# Fitting a helical minibinder to the anti-sigma-B factor antagonist

The binding site on the anti-sigma-B factor antagonist of Staphylococcus aureus mixes aliphatic side chains with small polar groups and charges. A binder must cover the nonpolar surface without stranding those polar groups away from water or a partner. The structures and outcomes here are model predictions, and experiments might show otherwise.

Target sequence: MNLNIETTTQDKFYEVKVGGELDVYTVPELEEVLTPMRQDGTRDIYVNLENVSYMDSTGLGLFVGTLKALNQNDKELYILGVSDRIGRLFEITGLKDLMHVNEGTEVE

Starting binder, 85 residues: SSEDFKKELLEIGKEFLKAKDDELLEKGKEAKNKVLNALKKYGMPTKQALKILQGVEDELKADPNKTADIREYFKGIIITVILLN

Predicted starting complex, target first:
């Protein structure tokens, strides 16, 4: 199974729109996209999950690792368009306190 | 050491995930206590971890058929602790 990944570079942030399922088989594809962005120290990252139908703890681990790398450069991670189920995973693991997680898709 | 802490957490997670669905609440309580004891052993605060793990236990009590979700929540908690420390 493959992800659909669309990236846009804005002046102050990266946008990454993801479609499909985030699990052990697909996370490496998204990690390859996020790795240079989270390491370059230049921009916040907005990840749009509105078209992600499923995410498990493997997907969560990718975002924790991305957050950690961004914070080393005083940048932030924003997760947009989460479903109720995906949002619950962020909530119960305590990650909503560490990164910006929203059901909406508006960039702020 | 930090590496020994992470190994201990991984072992706790592996043991918990072997539990059958009808053992999950009992084994979850055991795993919770082991995580808290590991945090104390390595000099780490326990209050937030207790709150999060108690929340997972309460969710299973409220819906005993939610076992697949509970397994994913526990995995997510372990991964988060390892990656942030």
């Amino acid at each position: 199974m493959n992800l659909n990944i669309e990236t846009t570079t804005q002046d102050k942030f990266y946008e990454v729109k993801v479609g499909g399922e985030l699990d052990v088989y697909t996370v490496p594809e998204l990690e390859e996209v996020l790795t240079p962005m989270r390491q370059d120290g230049t921009r916040d990252i907005y990840v749009n999950l509105e078209n992600v139908s499923y995410m498990d703890s493997t997907g969560l681990g990718l975002f924790v690792g991305t957050l950690k790398a961004l914070n080393q450069n005083d940048k932030e991670l924003y997760i947009l368009g989460v479903s109720d189920r995906i949002g619950r995973l962020f909530e119960i693991t305590g990650l909503k306190d560490l990164m910006h997680v929203n059901e909406g898709t508006e960039v702020e | 050491s930090s590496e020994d802490f992470k190994k201990e957490l991984l072992e706790i997670g592996k043991e918990f995930l072997k539990a059958k669905d009808d053992e999950l609440l009992e084994k979850g309580k055991e795993a919770k206590n082991k995580v808290l004891n590991a945090l104390k052993k390595y000099g780490m605060p326990t209050k937030q971890a207790l709150k999060i793990l108690q929340g997972v236990e309460d969710e299973l009590k409220a819906d005993p058929n939610k076992t697949a979700d509970i397994r994913e929540y526990f995995k997510g908690i372990i991964i988060t602790v390892i990656l942030l420390n």

Binder helix 4 supplies most of the initial interface. Its Tyr73 lies against target Arg88, Leu89 and Ile92, while its Ile77, Thr80, Leu83 and Leu84 cover target Thr93, Leu95, Gly61 and Val64. Binder Asp69 pairs with target Arg85, and binder Glu72 hydrogen-bonds to target Ser57. Each round makes replacements in the parent sequence, the best binder so far, and only a variant that ranks better is carried forward.

1. Replacing glutamine 48 with arginine and isoleucine 77 with tyrosine leaves the ranking about the same. Arg48 gains a salt bridge to target Asp97 and a hydrogen bond to the backbone of target Gly94, but Tyr77 only grazes target Thr93, where isoleucine fitted closely. The polar gains may offset the lost packing.

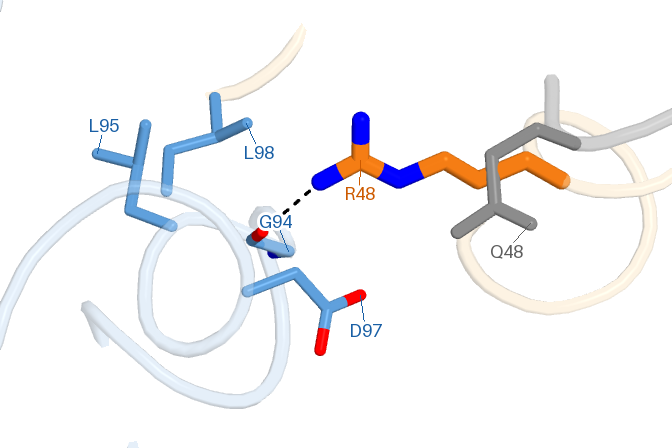
Glutamine 48 to arginine near target Gly94 and Asp97, with the old side chain gray, the new one orange and target residues blue. The close-ups each come from a single predicted structure, whose polar contacts are dashed; the text follows the consensus of the predictions, so the two can differ.

2. Changing isoleucine 79 to threonine and leucine 84 to aspartate is predicted to destabilize the complex greatly. The original side chains rest against target Ser57 and Val64, respectively, and the variant cannot be placed reliably. A carboxylate facing valine is plausibly costly, although the threonine may contribute.

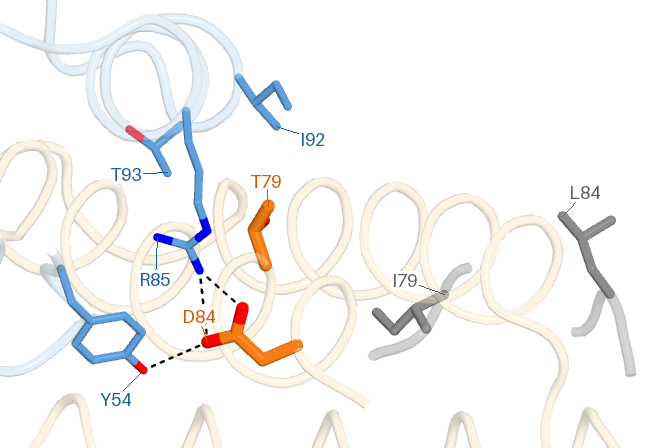
Leucine 84 to aspartate and isoleucine 79 to threonine, with the old binder overlaid on the new pose and target Tyr54, Arg85, Ile92 and Thr93 drawn.

3. With lysine 75 to threonine and threonine 80 to methionine, the variant ranks about level with the parent sequence. Thr75 hydrogen-bonds to target Ser57 as binder Glu72 loses a bond to it. Met80 keeps the contact with target Leu95, suggesting room for a flexible chain.

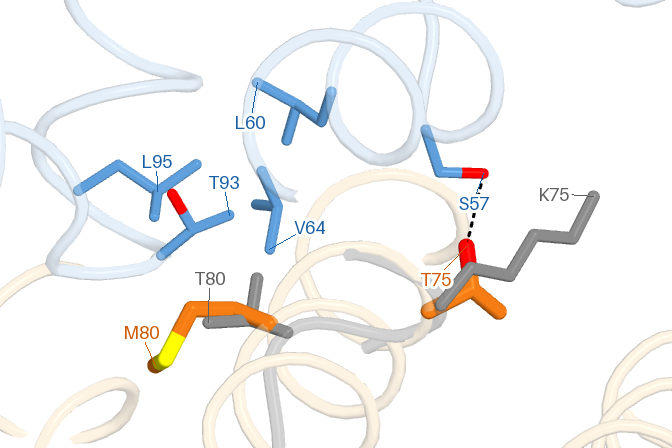
Threonine 80 to methionine and lysine 75 to threonine, with target Ser57 and Leu95.

4. Isoleucine 52 to methionine and aspartate 69 to glutamate make little difference to the ranking. Met52 lies closer against target Thr93 and Gly94, but Glu69 loses the salt bridge to target Arg85. Conserving a charge need not conserve its pairing geometry.

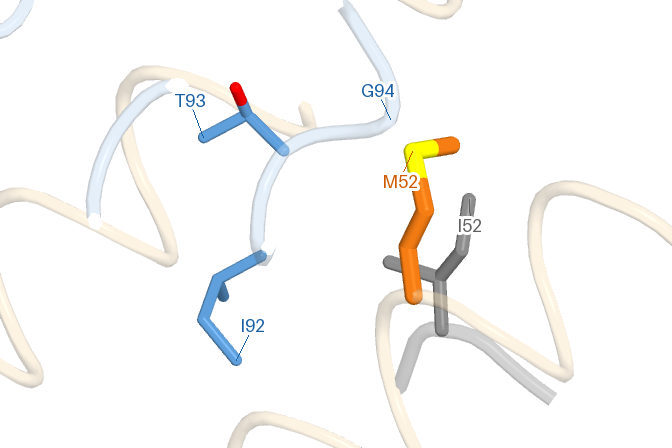
Isoleucine 52 to methionine beside target Ile92, Thr93 and Gly94.

5. Aspartate 4 to lysine, together with phenylalanine 16 to tyrosine, is predicted to stabilize the complex greatly, and both enter the parent sequence. Position 4 has no lasting target contact, and Tyr16 merely brushes target Ile92. Binder helix 2, however, now engages: Asp21 makes a backbone hydrogen bond with target Arg88, and Leu25 meets target Glu91. Meanwhile, binder Val56 and Glu59 in helix 3 lose contacts. The effect appears indirect, perhaps a change in how the helices sit.

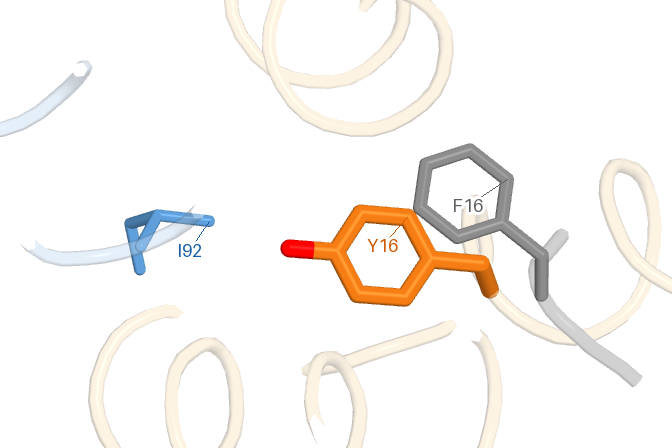
Phenylalanine 16 to tyrosine near target Ile92, with the old binder overlaid on the new pose.

6. The ranking holds about steady with glycine 55 to alanine and lysine 66 to valine. Neither position engages the target before or after. Elsewhere, new polar contacts with target Arg88 accompany lost packing at target Glu91, with no evident net benefit.

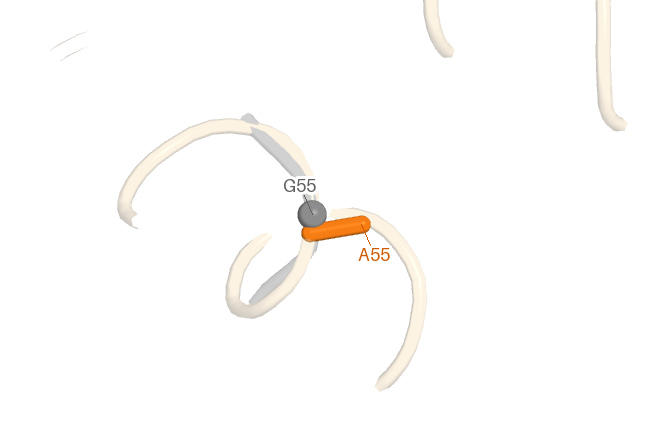
Glycine 55 to alanine, with no target residue close enough to draw.

7. A variant carrying leucine 24 to tryptophan and isoleucine 77 to valine ranks far worse. Trp24 settles against target Ile92, while the shorter Val77 loses that residue and retains target Thr93. Binder Asp21, Leu25 and Tyr73 also lose contacts. The bulky indole may displace helix 2, or the valine may leave a gap.

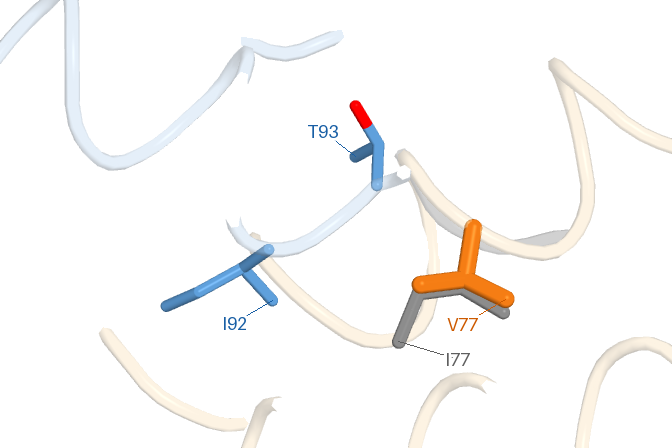
Isoleucine 77 to valine beside target Ile92 and Thr93.

8. Glycine 76 to serine and threonine 80 to phenylalanine are predicted to destabilize the complex severely, leaving no dependable binding geometry. In the parent sequence, Gly76 lightly touches target Ser57, Leu60 and Thr93, and Thr80 meets target Leu95. Enlarging both probably crowds this close approach.

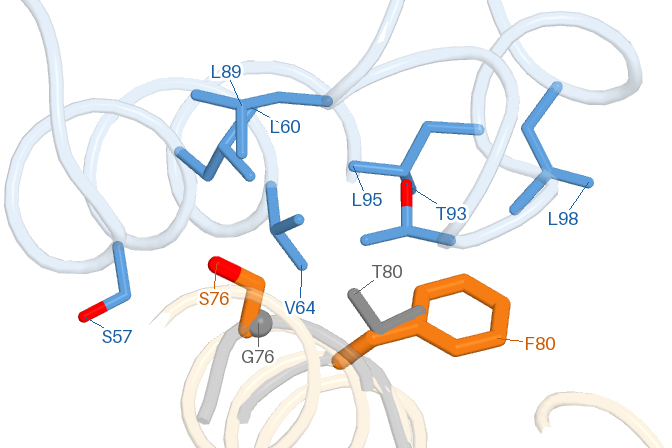
Threonine 80 to phenylalanine and glycine 76 to serine, with target Ser57, Leu60, Thr93 and Leu95.

9. Changing leucine 25 to histidine and leucine 83 to glutamate gives a far worse ranking. His25 retains only a glancing contact with target Glu91. Glu83 keeps the backbone hydrogen bond with target Lys68 and still meets target Val64, but loses target Gly61. Burying charge against nonpolar surface is a likely penalty, though the histidine's share is unknown.

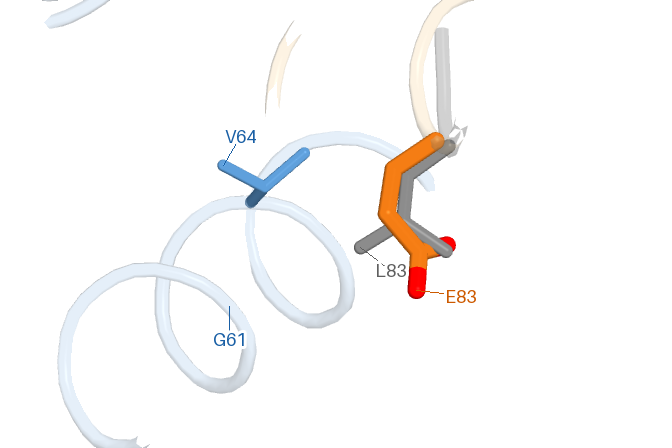
Leucine 83 to glutamate beside target Gly61 and Val64.

10. Glycine 55 to alanine with lysine 75 to leucine ranks better, and both are kept. Ala55 has no steady target contact, Leu75 touches target Ser57 less than lysine did, and binder Ile79 shifts from that serine to target Gly61. These contacts do not clearly explain the gain. Both new residues favor helices, which may support the binder's fold.

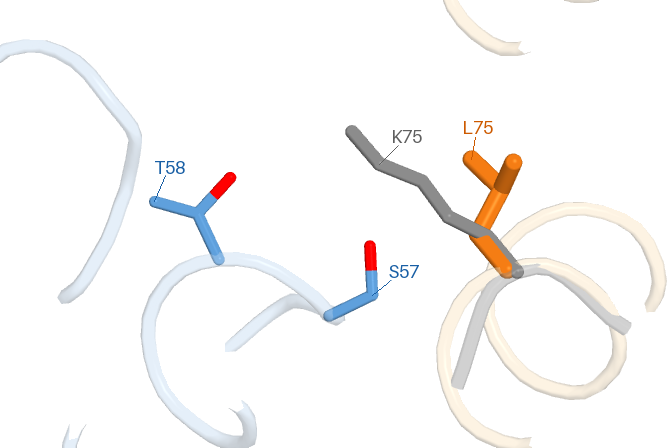
Lysine 75 to leucine near target Ser57 and Thr58.

11. Leucine 17 to alanine and lysine 66 to valine are predicted to stabilize the complex, and they join the parent sequence. Neither position engages the target, and the unchanged contacts offer no explanation. Val66 was part of the neutral pair in round 6, which hints at a role for Ala17, but the backgrounds differ.

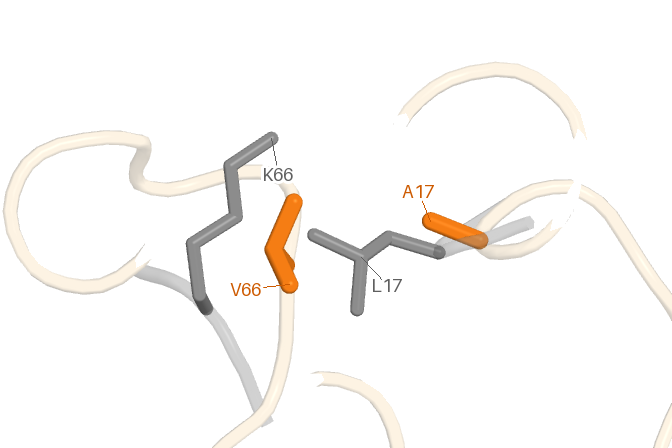
Leucine 17 to alanine and lysine 66 to valine, with no target residue close enough to draw.

12. Leucine 50 to lysine and threonine 80 to valine leave the ranking essentially unchanged. Position 50 stays out of the interface. Valine, similar in shape to threonine, preserves the contact with target Leu95, so the hydroxyl appears dispensable.

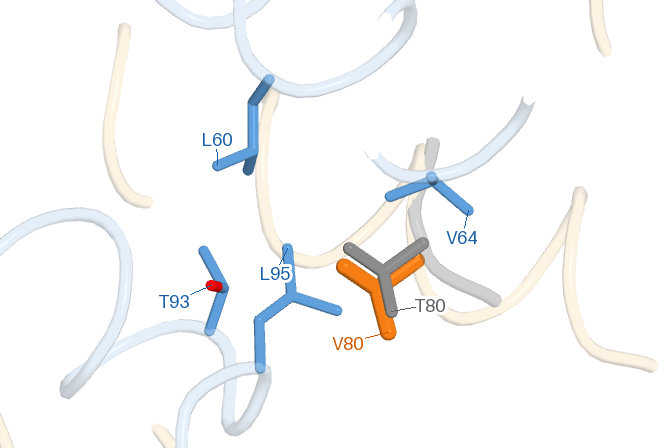
Threonine 80 to valine among target Leu60, Val64, Thr93 and Leu95.

13. With lysine 32 to tyrosine and glycine 76 to tryptophan, the design ranks far worse. Trp76 reaches target Met55, Leu60, Leu89, Phe90 and Thr93. Yet Tyr32 loses lysine's hydrogen bond to the backbone of target Thr93, and binder Asp21 and Leu24 lose their holds on target Arg88 and Ile92. The indole may gain its contacts at the expense of seating helix 2, although the tyrosine could also be responsible.

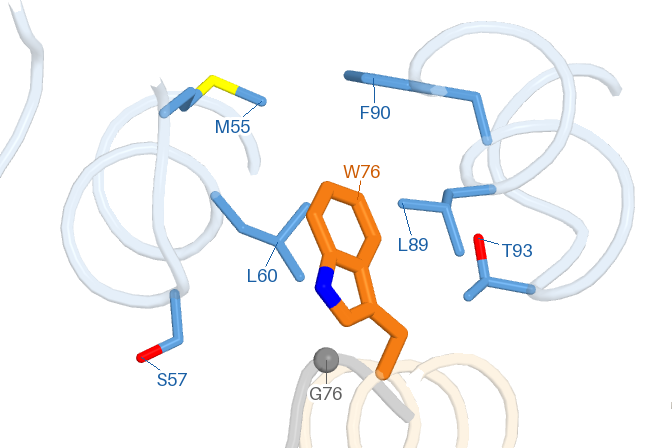
Glycine 76 to tryptophan among target Met55, Leu60, Leu89, Phe90 and Thr93.

14. Lysine 4 to aspartate and glutamate 8 to aspartate rank about even with the parent sequence. Neither position makes a lasting target contact. Since restoring Asp4 has no apparent cost here, Tyr16 is the likelier source of the gain in round 5.

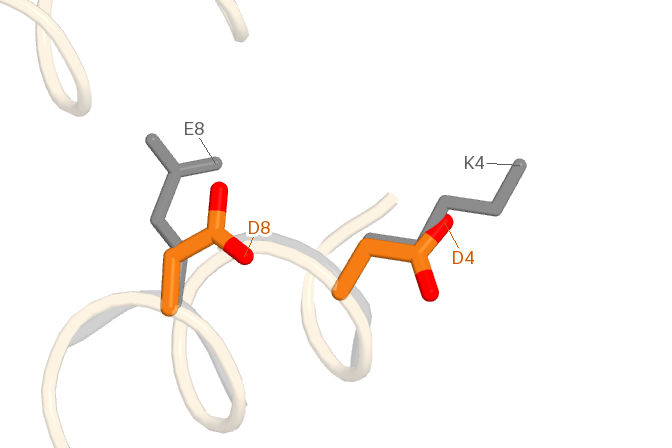
Lysine 4 to aspartate and glutamate 8 to aspartate, with no target residue close enough to draw.

15. Changing isoleucine 77 to methionine and leucine 84 to methionine has little predicted effect on the complex. Both keep their partners, with Met77 also reaching target Ile92 and Met84 target Leu98. Contacts made by binder Leu24, Leu25 and Ile79 shift or disappear, so the longer chains seem to exchange one adequate fit for another.

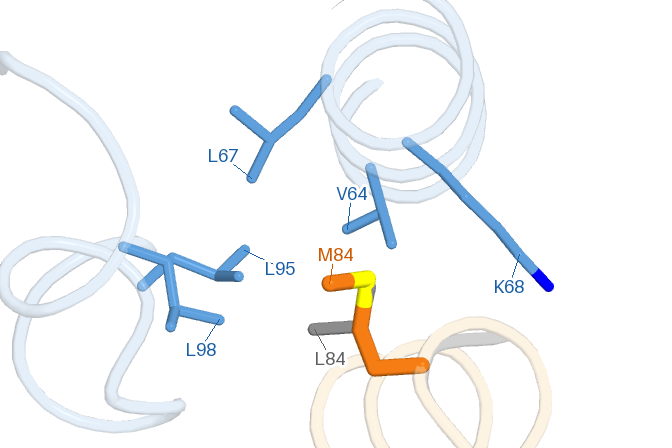
Leucine 84 to methionine near target Val64, Leu95 and Leu98.

The best design is the variant from round 11, which ranks far better than the start. It carries Lys4, Tyr16, Ala17, Ala55, Val66 and Leu75.

Final sequence: SSEKFKKELLEIGKEYAKAKDDELLEKGKEAKNKVLNALKKYGMPTKQALKILQAVEDELKADPNVTADIREYFLGIIITVILLN

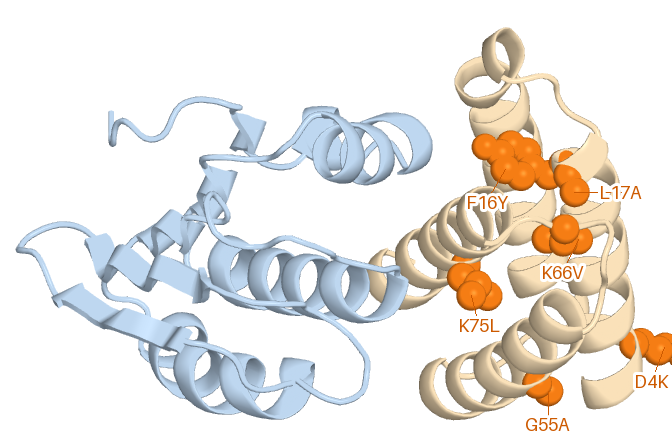
The final complex, with the target pale blue, the binder pale orange and side chains that differ from the start as orange spheres.

The predictions favor a largely nonpolar face on binder helix 4: aromatic Tyr73 against target Arg88, Leu89 and Ile92, isoleucine or methionine at 77 against target Thr93, and threonine, valine or methionine at 80 against target Leu95. Hydrophobic chains at binder positions 79, 83 and 84 cover target Gly61 and Val64. At the polar end, binder Asp69 pairs with target Arg85, and binder Glu72 hydrogen-bonds to target Ser57.

They also favor an engaged helix 2, with its Leu24 and Leu25 against target Ile92 and Glu91, and its Asp21 and Lys32 hydrogen-bonded to target Arg88 and Thr93. Binder residues with little direct contact, probably including Tyr16, appear to support this arrangement. Although paired replacements leave individual blame uncertain, the rankings argue against enlarging binder Gly76, placing acids at 83 or 84, shortening Ile77 or Ile79, and introducing aromatic rings at 24, 25, 32 or 80.